# Minibinder design against an Aminivibrio TNase-like protein

The target was a TNase-like domain-containing protein from Aminivibrio sp., possibly a single domain of it.

Target sequence: MEEAARSGAGLWSRSENRIFNPSQVWSEATVLAGSFVTVRMTLERVEERGRRILLSQGRLTVTAYRNSRTEALLGLRKGDRVTVRGKLVLSPRGCEIPVASFLQVSRDSDG

Starting design, a 91-residue minibinder: NISREKKLKYIRVLMNFFKKELFPEKSNKDILDLGFTVEYDSETETLTLIAKKKGMEMSVSEEDYEEYEEEYGEDEEELFSDEELEAILNQ

Computed backbone of the complex, before any changes:
Amino acid sequence: MEEAARSGAGLWSRSENRIFNPSQVWSEATVLAGSFVTVRMTLERVEERGRRILLSQGRLTVTAYRNSRTEALLGLRKGDRVTVRGKLVLSPRGCEIPVASFLQVSRDSDG
Amino acid sequence: NISREKKLKYIRVLMNFFKKELFPEKSNKDILDLGFTVEYDSETETLTLIAKKKGMEMSVSEEDYEEYEEEYGEDEEELFSDEELEAILNQ
Repeated sequence: MEEAARSGAGLWSRSENRIFNPSQVWSEATVLAGSFVTVRMTLERVEERGRRILLSQGRLTVTAYRNSRTEALLGLRKGDRVTVRGKLVLSPRGCEIPVASFLQVSRDSDG
Repeated sequence: NISREKKLKYIRVLMNFFKKELFPEKSNKDILDLGFTVEYDSETETLTLIAKKKGMEMSVSEEDYEEYEEEYGEDEEELFSDEELEAILNQ
């Protein structure tokens, strides 16, 4: 009981505060799709393809159309640990979180 | 700025994915009964299907579509009829 209180007891009542990893997102994809999620991931690829920035681990890809609000994402590198907030969307290749701003992606302090 | 024909091709890709990967045990009628909204973003060249009863979103970009068509273009089995796909688009 009190361990739950120290780990943020208010978060137990709100699904929006759960933090997922890419494997969990994929395993629950049909339930989570369409919902806003928070995902902690370690980047395996940071790419620019066409007008898009792609940050990926496993079957989860964070995508951004490149503009002044997202360009800072190109400063991220393979191996960086990040926390991402956004709406989960399914695609033929897996799960995607499109983001419109670098504010939706934060670098974890220990990476 | 996307043609109706191309929208239908994108919708086919997403509906095939939906049936094959997410709900292989559901009939076409049960899947279509979820109700779909079609949105297209010309800036990102991405079509999104929203399954209203589930709140689920699926999307495909032009780049993703080109890779999908290269992989499956010649022998892809038609899981949904043209009439079923047009019904989604005509809503």

The target site included a helical patch (Trp26, Ala29, Thr30), a strand running through Lys87, Val89 and Leu90 into the Pro92 loop, and a group of arginines (Arg49, Arg51, Arg52, Arg93). All structures and outcomes here were computed, and none came from an assay. Each mutant was compared with the parent sequence, the best design up to that point. Mutations always refer to the binder.

## Mutant 1: L22D/T46D

Binder Leu22, in helix 1, rested on target Thr30 and Leu90, while Thr46 made no consistent contact. Predicted binding after L22D/T46D was weaker. No reliable complex emerged, plausibly because a carboxylate is costly to bury against a nonpolar patch.

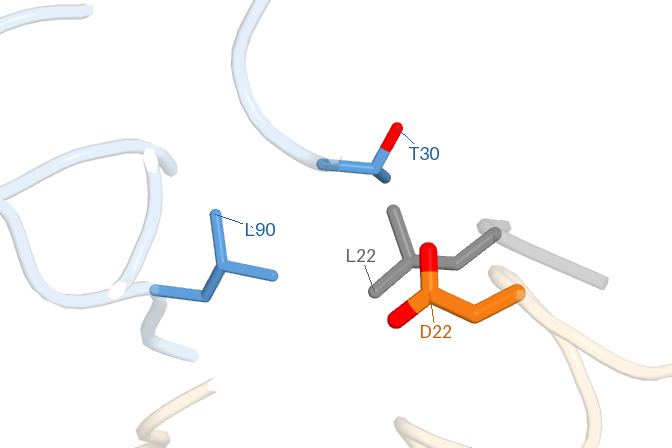
L22D near target Thr30 and Leu90, with the old side chain gray, the new one orange and target residues blue. Each close-up shows one of several predicted models, with close polar atoms joined by dashes; some don't hold up in repeat predictions, and the text doesn't count them.

## Mutant 2: L14V/M56R/E67K

Binder Leu14 touched target Pro92, Met56 covered target Thr30, Ala33 and Leu90, and Glu67 paired with target Arg49 and Arg93. Per the model, L14V/M56R/E67K probably impaired recognition severely. The binder could not be placed confidently. Positive charges facing both a nonpolar patch and arginines were the likely liabilities.

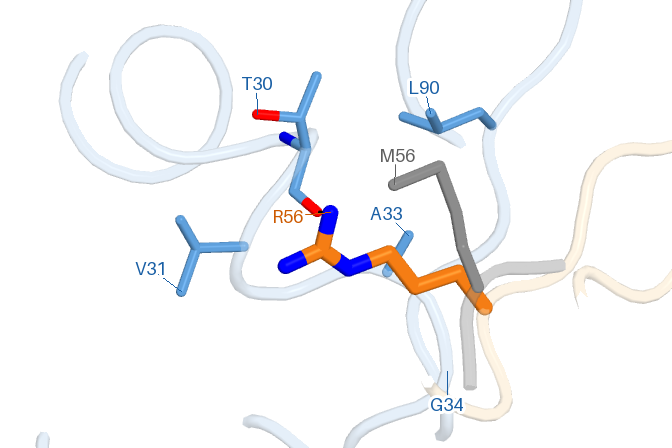
M56R with target Thr30, Ala33 and Leu90.

## Mutant 3: S59R/S61T

In binder strand 3, Ser59 made a backbone hydrogen bond with target Leu90, and Ser61 hydrogen-bonded to target Arg52. The S59R/S61T variant was predicted to bind more tightly and became the parent sequence.

Binder Arg59 kept the backbone bond and lay against target Val89, while Thr61 packed against target Arg52. Binder Phe17 also reached target Trp26 and Gly94, and Glu21 paired with the target's own Arg59. The larger side chains may have seated the strand better.

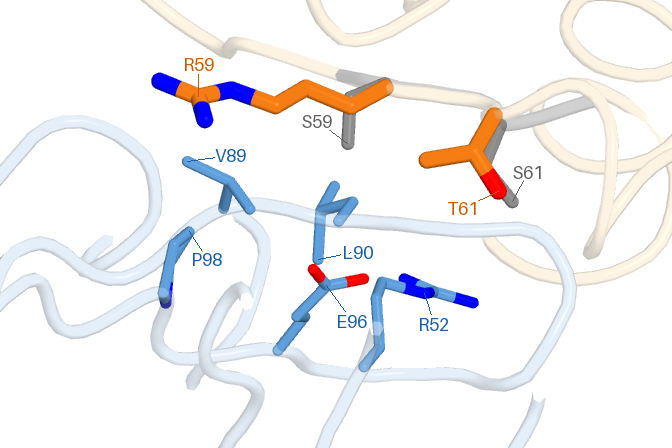
S59R/S61T with target Arg52, Val89 and Leu90.

## Mutant 4: F17P/M56L/E67M

Binder Phe17 spanned target Trp26, Ser91, Pro92 and Gly94, Met56 touched target Thr30 and Ala33, and Glu67 paired with target Arg49 and Arg93. Modelled binding after F17P/M56L/E67M was weaker. Binder Pro17 reached only target Pro92, Leu56 only target Thr30, and Met67 touched the arginines without pairing. Lost packing, lost salt bridges and proline's tendency to disrupt helices could all have contributed.

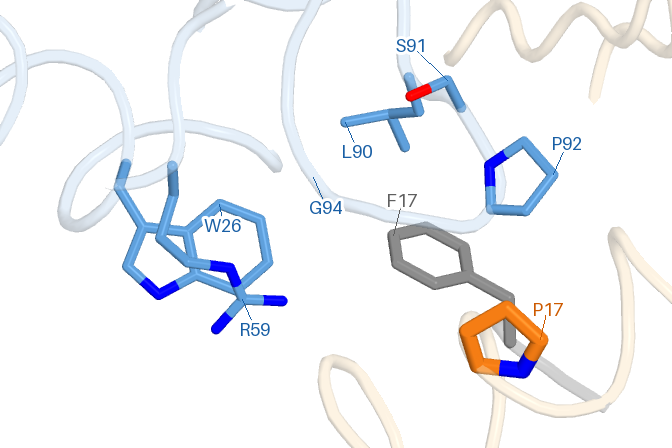
F17P with target Trp26, Ser91, Pro92 and Gly94.

## Mutant 5: E63Q/D64V

In binder helix 3, Glu63 bonded to the target's Arg51 backbone and paired with its Arg52. Binder Asp64 paired with target Arg52 and Arg93, although it lay near target Glu96. Per the model, E63Q/D64V probably impaired recognition greatly. Binder Gln63 settled on target Arg49 and Val64 on target Pro92. The salt bridges apparently outweighed both this packing and any relief of repulsion.

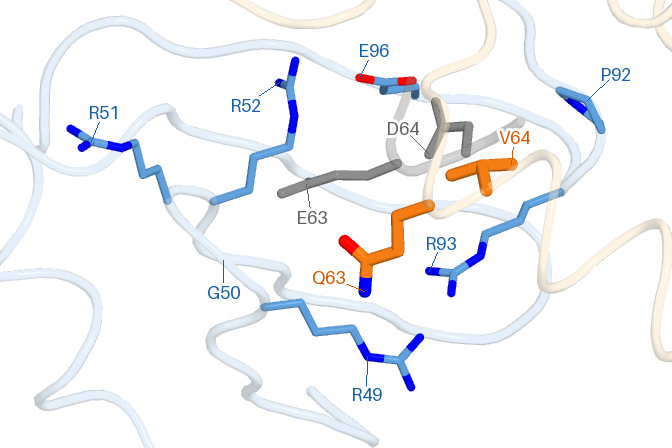
E63Q/D64V with target Arg49, Arg51, Arg52, Pro92 and Arg93.

## Mutant 6: E21R/E67D

Binder Glu21 paired with target Arg59, and Glu67 with target Arg49 and Arg93. The E21R/E67D variant was predicted to bind less tightly than the parent sequence. Binder Asp67 kept both salt bridges, but Arg21 found no partner and Phe17 left target Trp26 and Gly94. This pointed tentatively to the charge reversal.

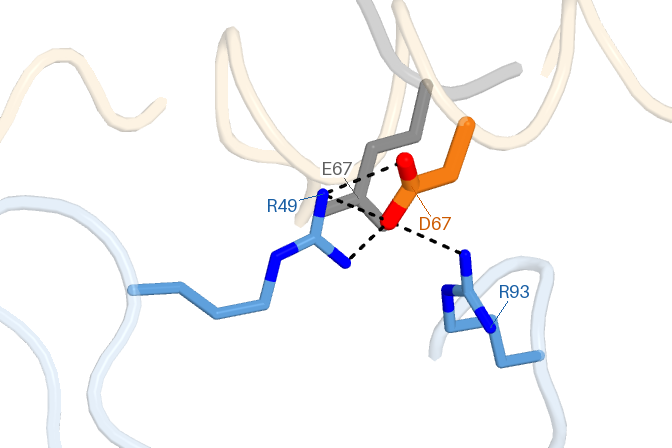
E67D with target Arg49 and Arg93.

## Mutant 7: E21Q/R59Q

Binder Glu21 paired with target Arg59, while the binder's Arg59 touched target Val89 and Leu90. Computed binding after E21Q/R59Q was weaker. Binder Gln59 preserved those strand contacts, but Gln21 lost the salt bridge and Phe17 again left target Trp26 and Gly94. A looser helix 1 was a possible cause.

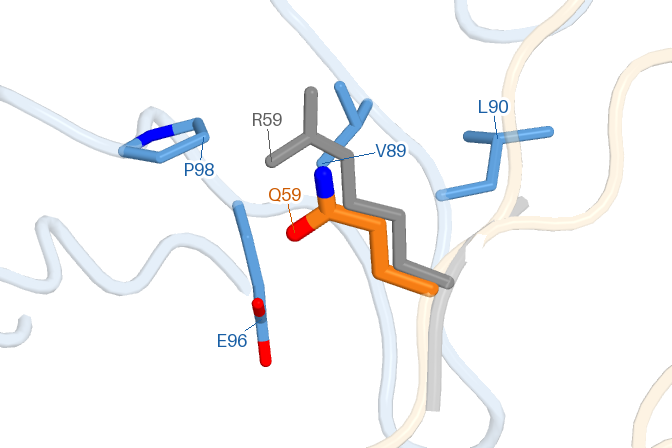
R59Q with target Val89 and Leu90.

## Mutant 8: E63R/E67M

Binder Glu63 and Glu67 together engaged target Arg49, Arg51, Arg52 and Arg93. Per the model, E63R/E67M probably impaired recognition severely. No dependable pose remained. Removing two acids and adding an arginine likely turned attraction into repulsion.

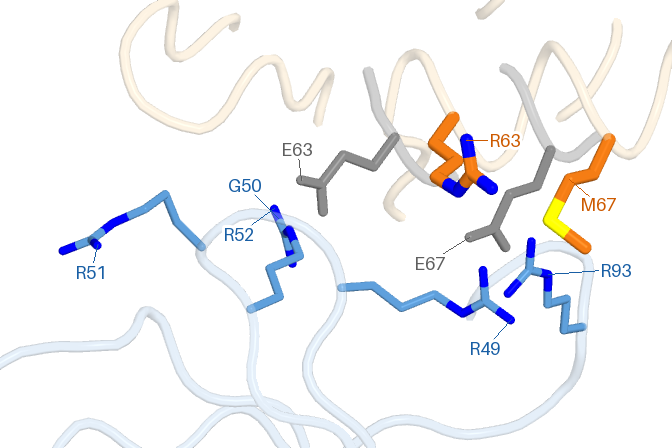
E63R/E67M with target Arg49, Arg51, Arg52 and Arg93.

## Mutant 9: V13Y/R59Q

Binder Val13 touched target Pro92, and binder Arg59 lay along target Val89 and Leu90. The V13Y/R59Q variant was expected to bind less tightly. Both positions kept their contacts, and Gln59 added a hydrogen bond to target Glu96. Yet binder Phe17 and Glu21 lost the same partners as in mutant 7, hinting that the shared R59Q affected how helix 1 sat.

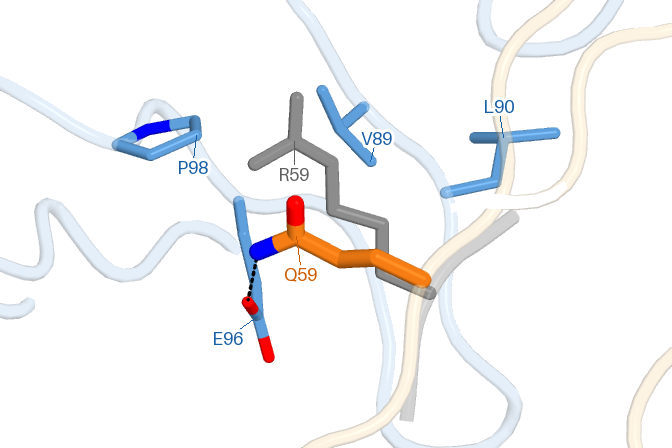
R59Q with target Val89, Leu90 and Glu96.

## Mutant 10: E57L/V60Y

Binder Glu57 paired with target Lys87, touched Val89 and bonded to the Leu90 backbone. Binder Val60 rested on target Pro92. Predicted binding after E57L/V60Y was much weaker. The model found no convincing arrangement. Leucine could not supply the salt bridge, and tyrosine may have been too bulky beside the proline.

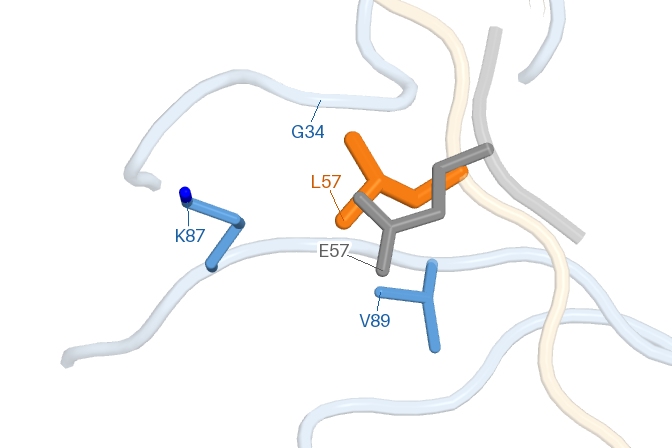
E57L with target Lys87 and Val89.

## Mutant 11: E57D/D64E

Binder Glu57 paired with target Lys87, and Asp64 with target Arg52 and Arg93. Per the model, E57D/D64E probably impaired recognition. Binder Asp57 kept its contacts, whereas Glu64 lost both salt bridges and stayed near target Glu96. Helix 1 also shed contacts. Side-chain length therefore seemed to matter at position 64, even with charge conserved.

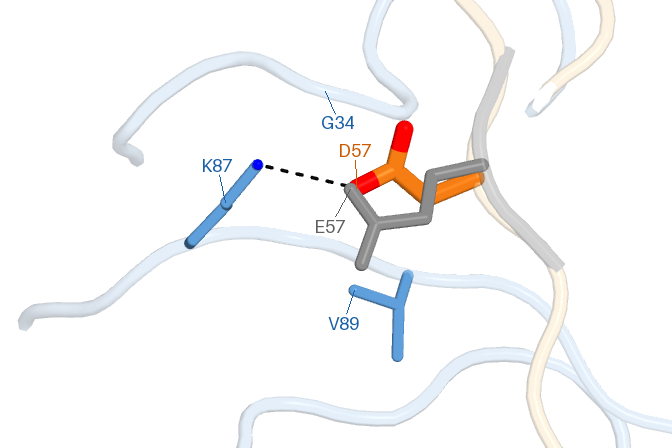
E57D with target Lys87 and Val89.

## Mutant 12: V60I

Binder Val60 sat against target Pro92. Taken alone, V60I was predicted to tighten binding, and it was carried forward. Binder Ile60 stayed on the proline, while Glu21 and Leu22 gained contact with target Trp26. The extra carbon may have improved the fit while preserving the beta-branching that suits a strand.

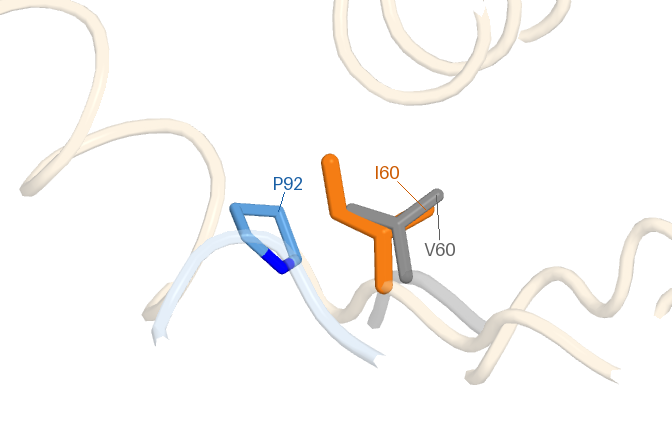
V60I with target Pro92.

## Mutant 13: F17Y/L22Y/T44W

Binder Phe17 contacted target Trp26, Leu90 and the Pro92 loop, Leu22 touched target Trp26 and Thr30, and Thr44 grazed target Tyr65. Modelled binding after F17Y/L22Y/T44W was much weaker.

Binder Trp44 engaged target Tyr65, but Tyr17 kept only target Pro92, hydrogen-bonding to its backbone. Neither new tyrosine touched target Trp26. Their bulk and hydroxyl groups may have displaced helix 1.

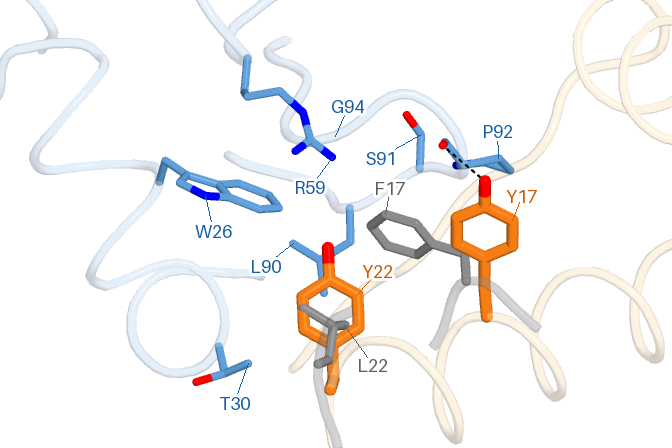
F17Y/L22Y with target Trp26, Thr30, Leu90 and Pro92.

## Mutant 14: R59K/E62K

Binder Arg59 touched target Val89 and Pro98 and bonded to the Leu90 backbone, while Glu62 had no regular partner. Per the model, R59K/E62K probably impaired recognition greatly. Binder Lys59 paired with target Glu96, but left Pro98 and approached the like-charged Arg52. Binder Lys62 remained unengaged, although its charge reversal may have been unfavorable near so many target arginines.

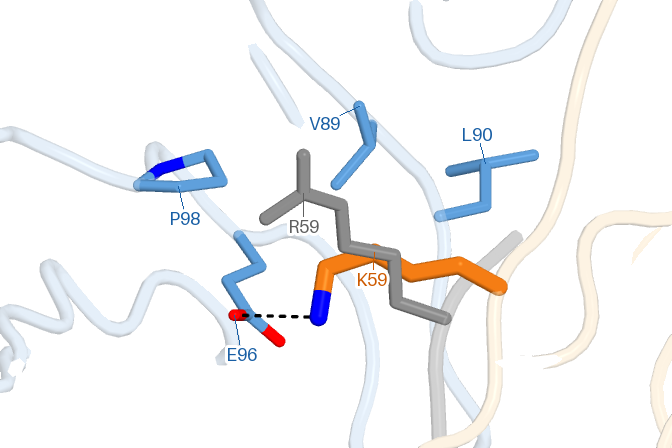
R59K with target Val89, Leu90, Glu96 and Pro98.

## Mutant 15: L22M/E43D/E69M

Binder Leu22 touched target Trp26 and Thr30, Glu43 brushed target Tyr65, and Glu69 made no stable contact. The L22M/E43D/E69M variant was predicted to bind more tightly and became the parent sequence.

Binder Met22 extended its contacts to target Ala29 and Leu90, while Asp43 and Met69 remained peripheral. A flexible nonpolar chain filling the patch was the likeliest explanation, though L22M was never tested alone.

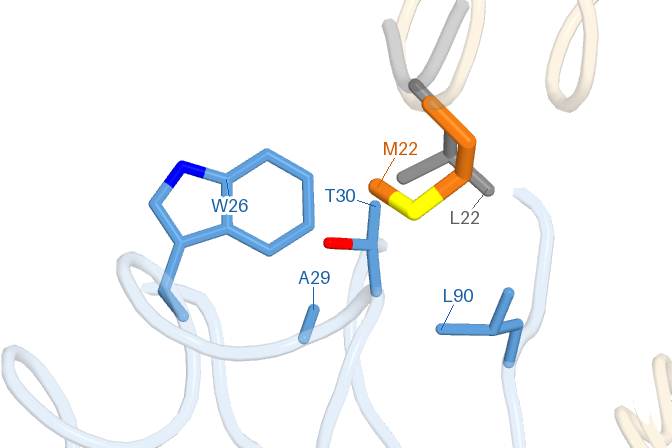
L22M with target Trp26, Ala29, Thr30 and Leu90.

## Mutant 16: M22G/M56A/E57K

Binder Met22 covered the target's helical patch and Leu90, Met56 touched target Ala33, and Glu57 paired with target Lys87. Computed binding after M22G/M56A/E57K was much weaker. The complex could not be modelled with confidence, probably because two packing side chains were cut back and a lysine now faced another lysine.

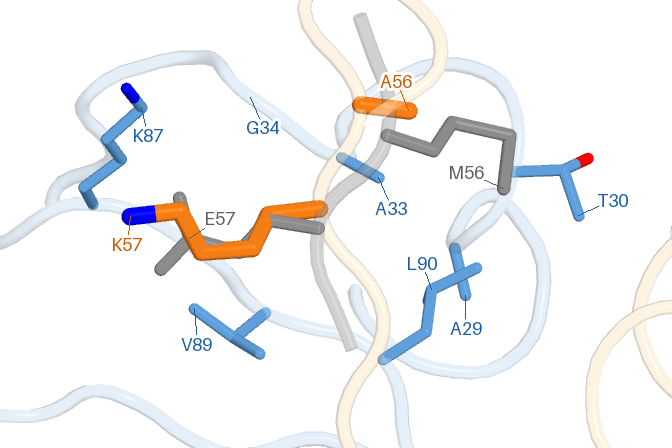
M56A/E57K with target Thr30, Ala33, Lys87 and Val89.

## Mutant 17: L14M/M22Y

Binder Leu14 rested on target Pro92, and Met22 on target Trp26, Ala29, Thr30 and Leu90. Per the model, L14M/M22Y probably impaired recognition severely. Binder Tyr22 kept the same partners, but Met14 only skimmed target Pro92 and Phe17 lost target Trp26 and Leu90. As in mutant 13, a rigid ring at position 22 may have crowded position 17.

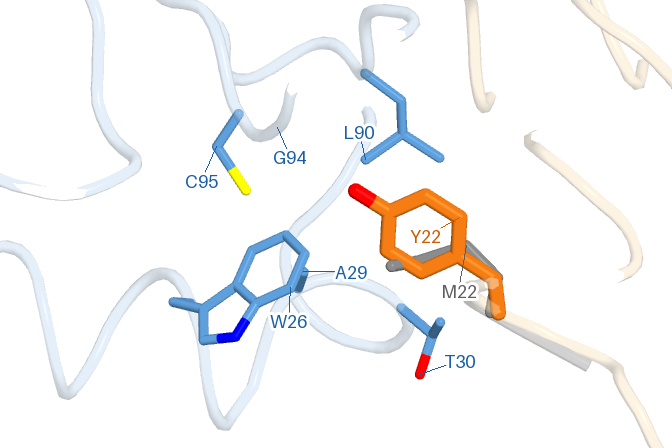
M22Y with target Trp26, Ala29, Thr30 and Leu90.

## Mutant 18: E45D/I60L

Binder Glu45 made slight contact with target Arg51, and Ile60 lay on target Pro92. The E45D/I60L variant was expected to bind less tightly. Binder Asp45 gained a salt bridge to target Arg51 and Leu60 stayed on target Pro92, but Val13 lost that proline. Leucine's different branching may have disturbed the local packing.

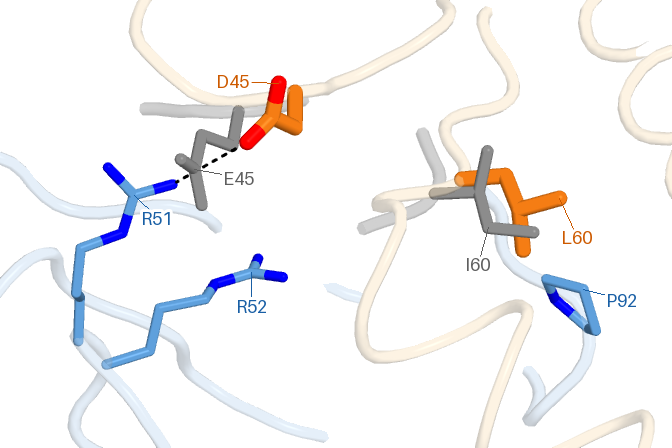
E45D/I60L with target Arg51 and Pro92.

## Mutant 19: F18L/K54T

Binder Phe18 touched target Leu90, while loop residue Lys54 had no lasting contact. Predicted binding after F18L/K54T was stronger, and both mutations were kept.

Binder Leu18 only grazed target Leu90 and Thr54 remained unengaged, so their own contacts did not explain the gain. Binder Met56 moved from target Ala33 onto Thr30 and Leu90, and Glu21 regained its salt bridge with target Arg59, suggesting an indirect effect.

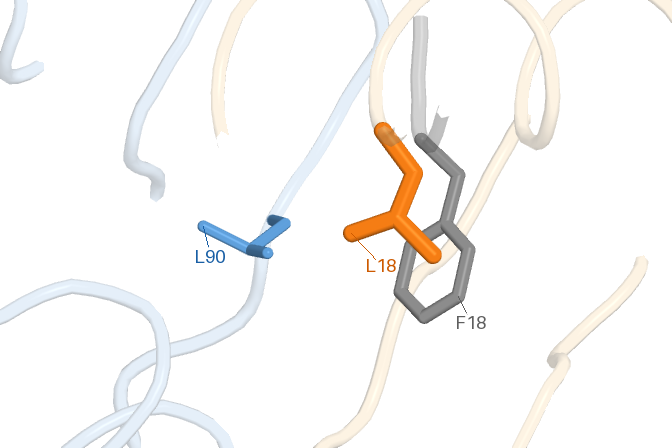
F18L with target Leu90.

## Final design

Mutant 19 was the best overall, carrying F18L/L22M/E43D/K54T/S59R/V60I/S61T/E69M. It was predicted to bind far better than the starting design, with a confidently modelled interface.

Final sequence: NISREKKLKYIRVLMNFLKKEMFPEKSNKDILDLGFTVEYDSDTETLTLIAKKTGMEMRITEEDYEEYMEEYGEDEEELFSDEELEAILNQ

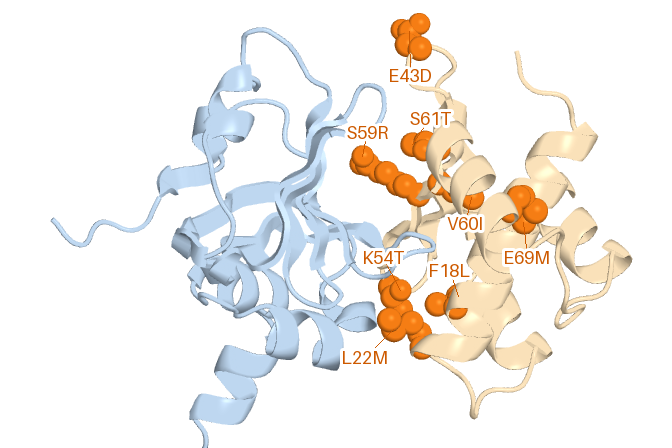
The final complex, with the target pale blue, the binder pale orange and side chains that differ from the start as orange spheres.

## What the target wants from a binder

The predictions favored nonpolar cover around target Trp26, Thr30, Leu90 and Pro92. Binder Phe17, Met22 and Met56 supplied much of it, with Val13, Leu14 and Ile60 around the proline. Only V60I was tested alone, so the other preferences were inferred from combinations.

Along strand 3, the predictions favored backbone bonds from binder positions 57 and 59 to target Leu90, with an acid at 57 facing target Lys87 and arginine at 59 lying over target Val89. They also favored binder Glu63, Asp64 and Glu67 opposite the target's arginine group, and Glu21 opposite target Arg59.

The changes to avoid, by the same predictions, were neutralizing or reversing those acids, lengthening binder Asp64, putting charge into the nonpolar patch, and placing tyrosine at binder positions 17, 22 or 60. A new salt bridge or hydrogen bond was no guarantee of improvement, particularly when helix 1 lost packing.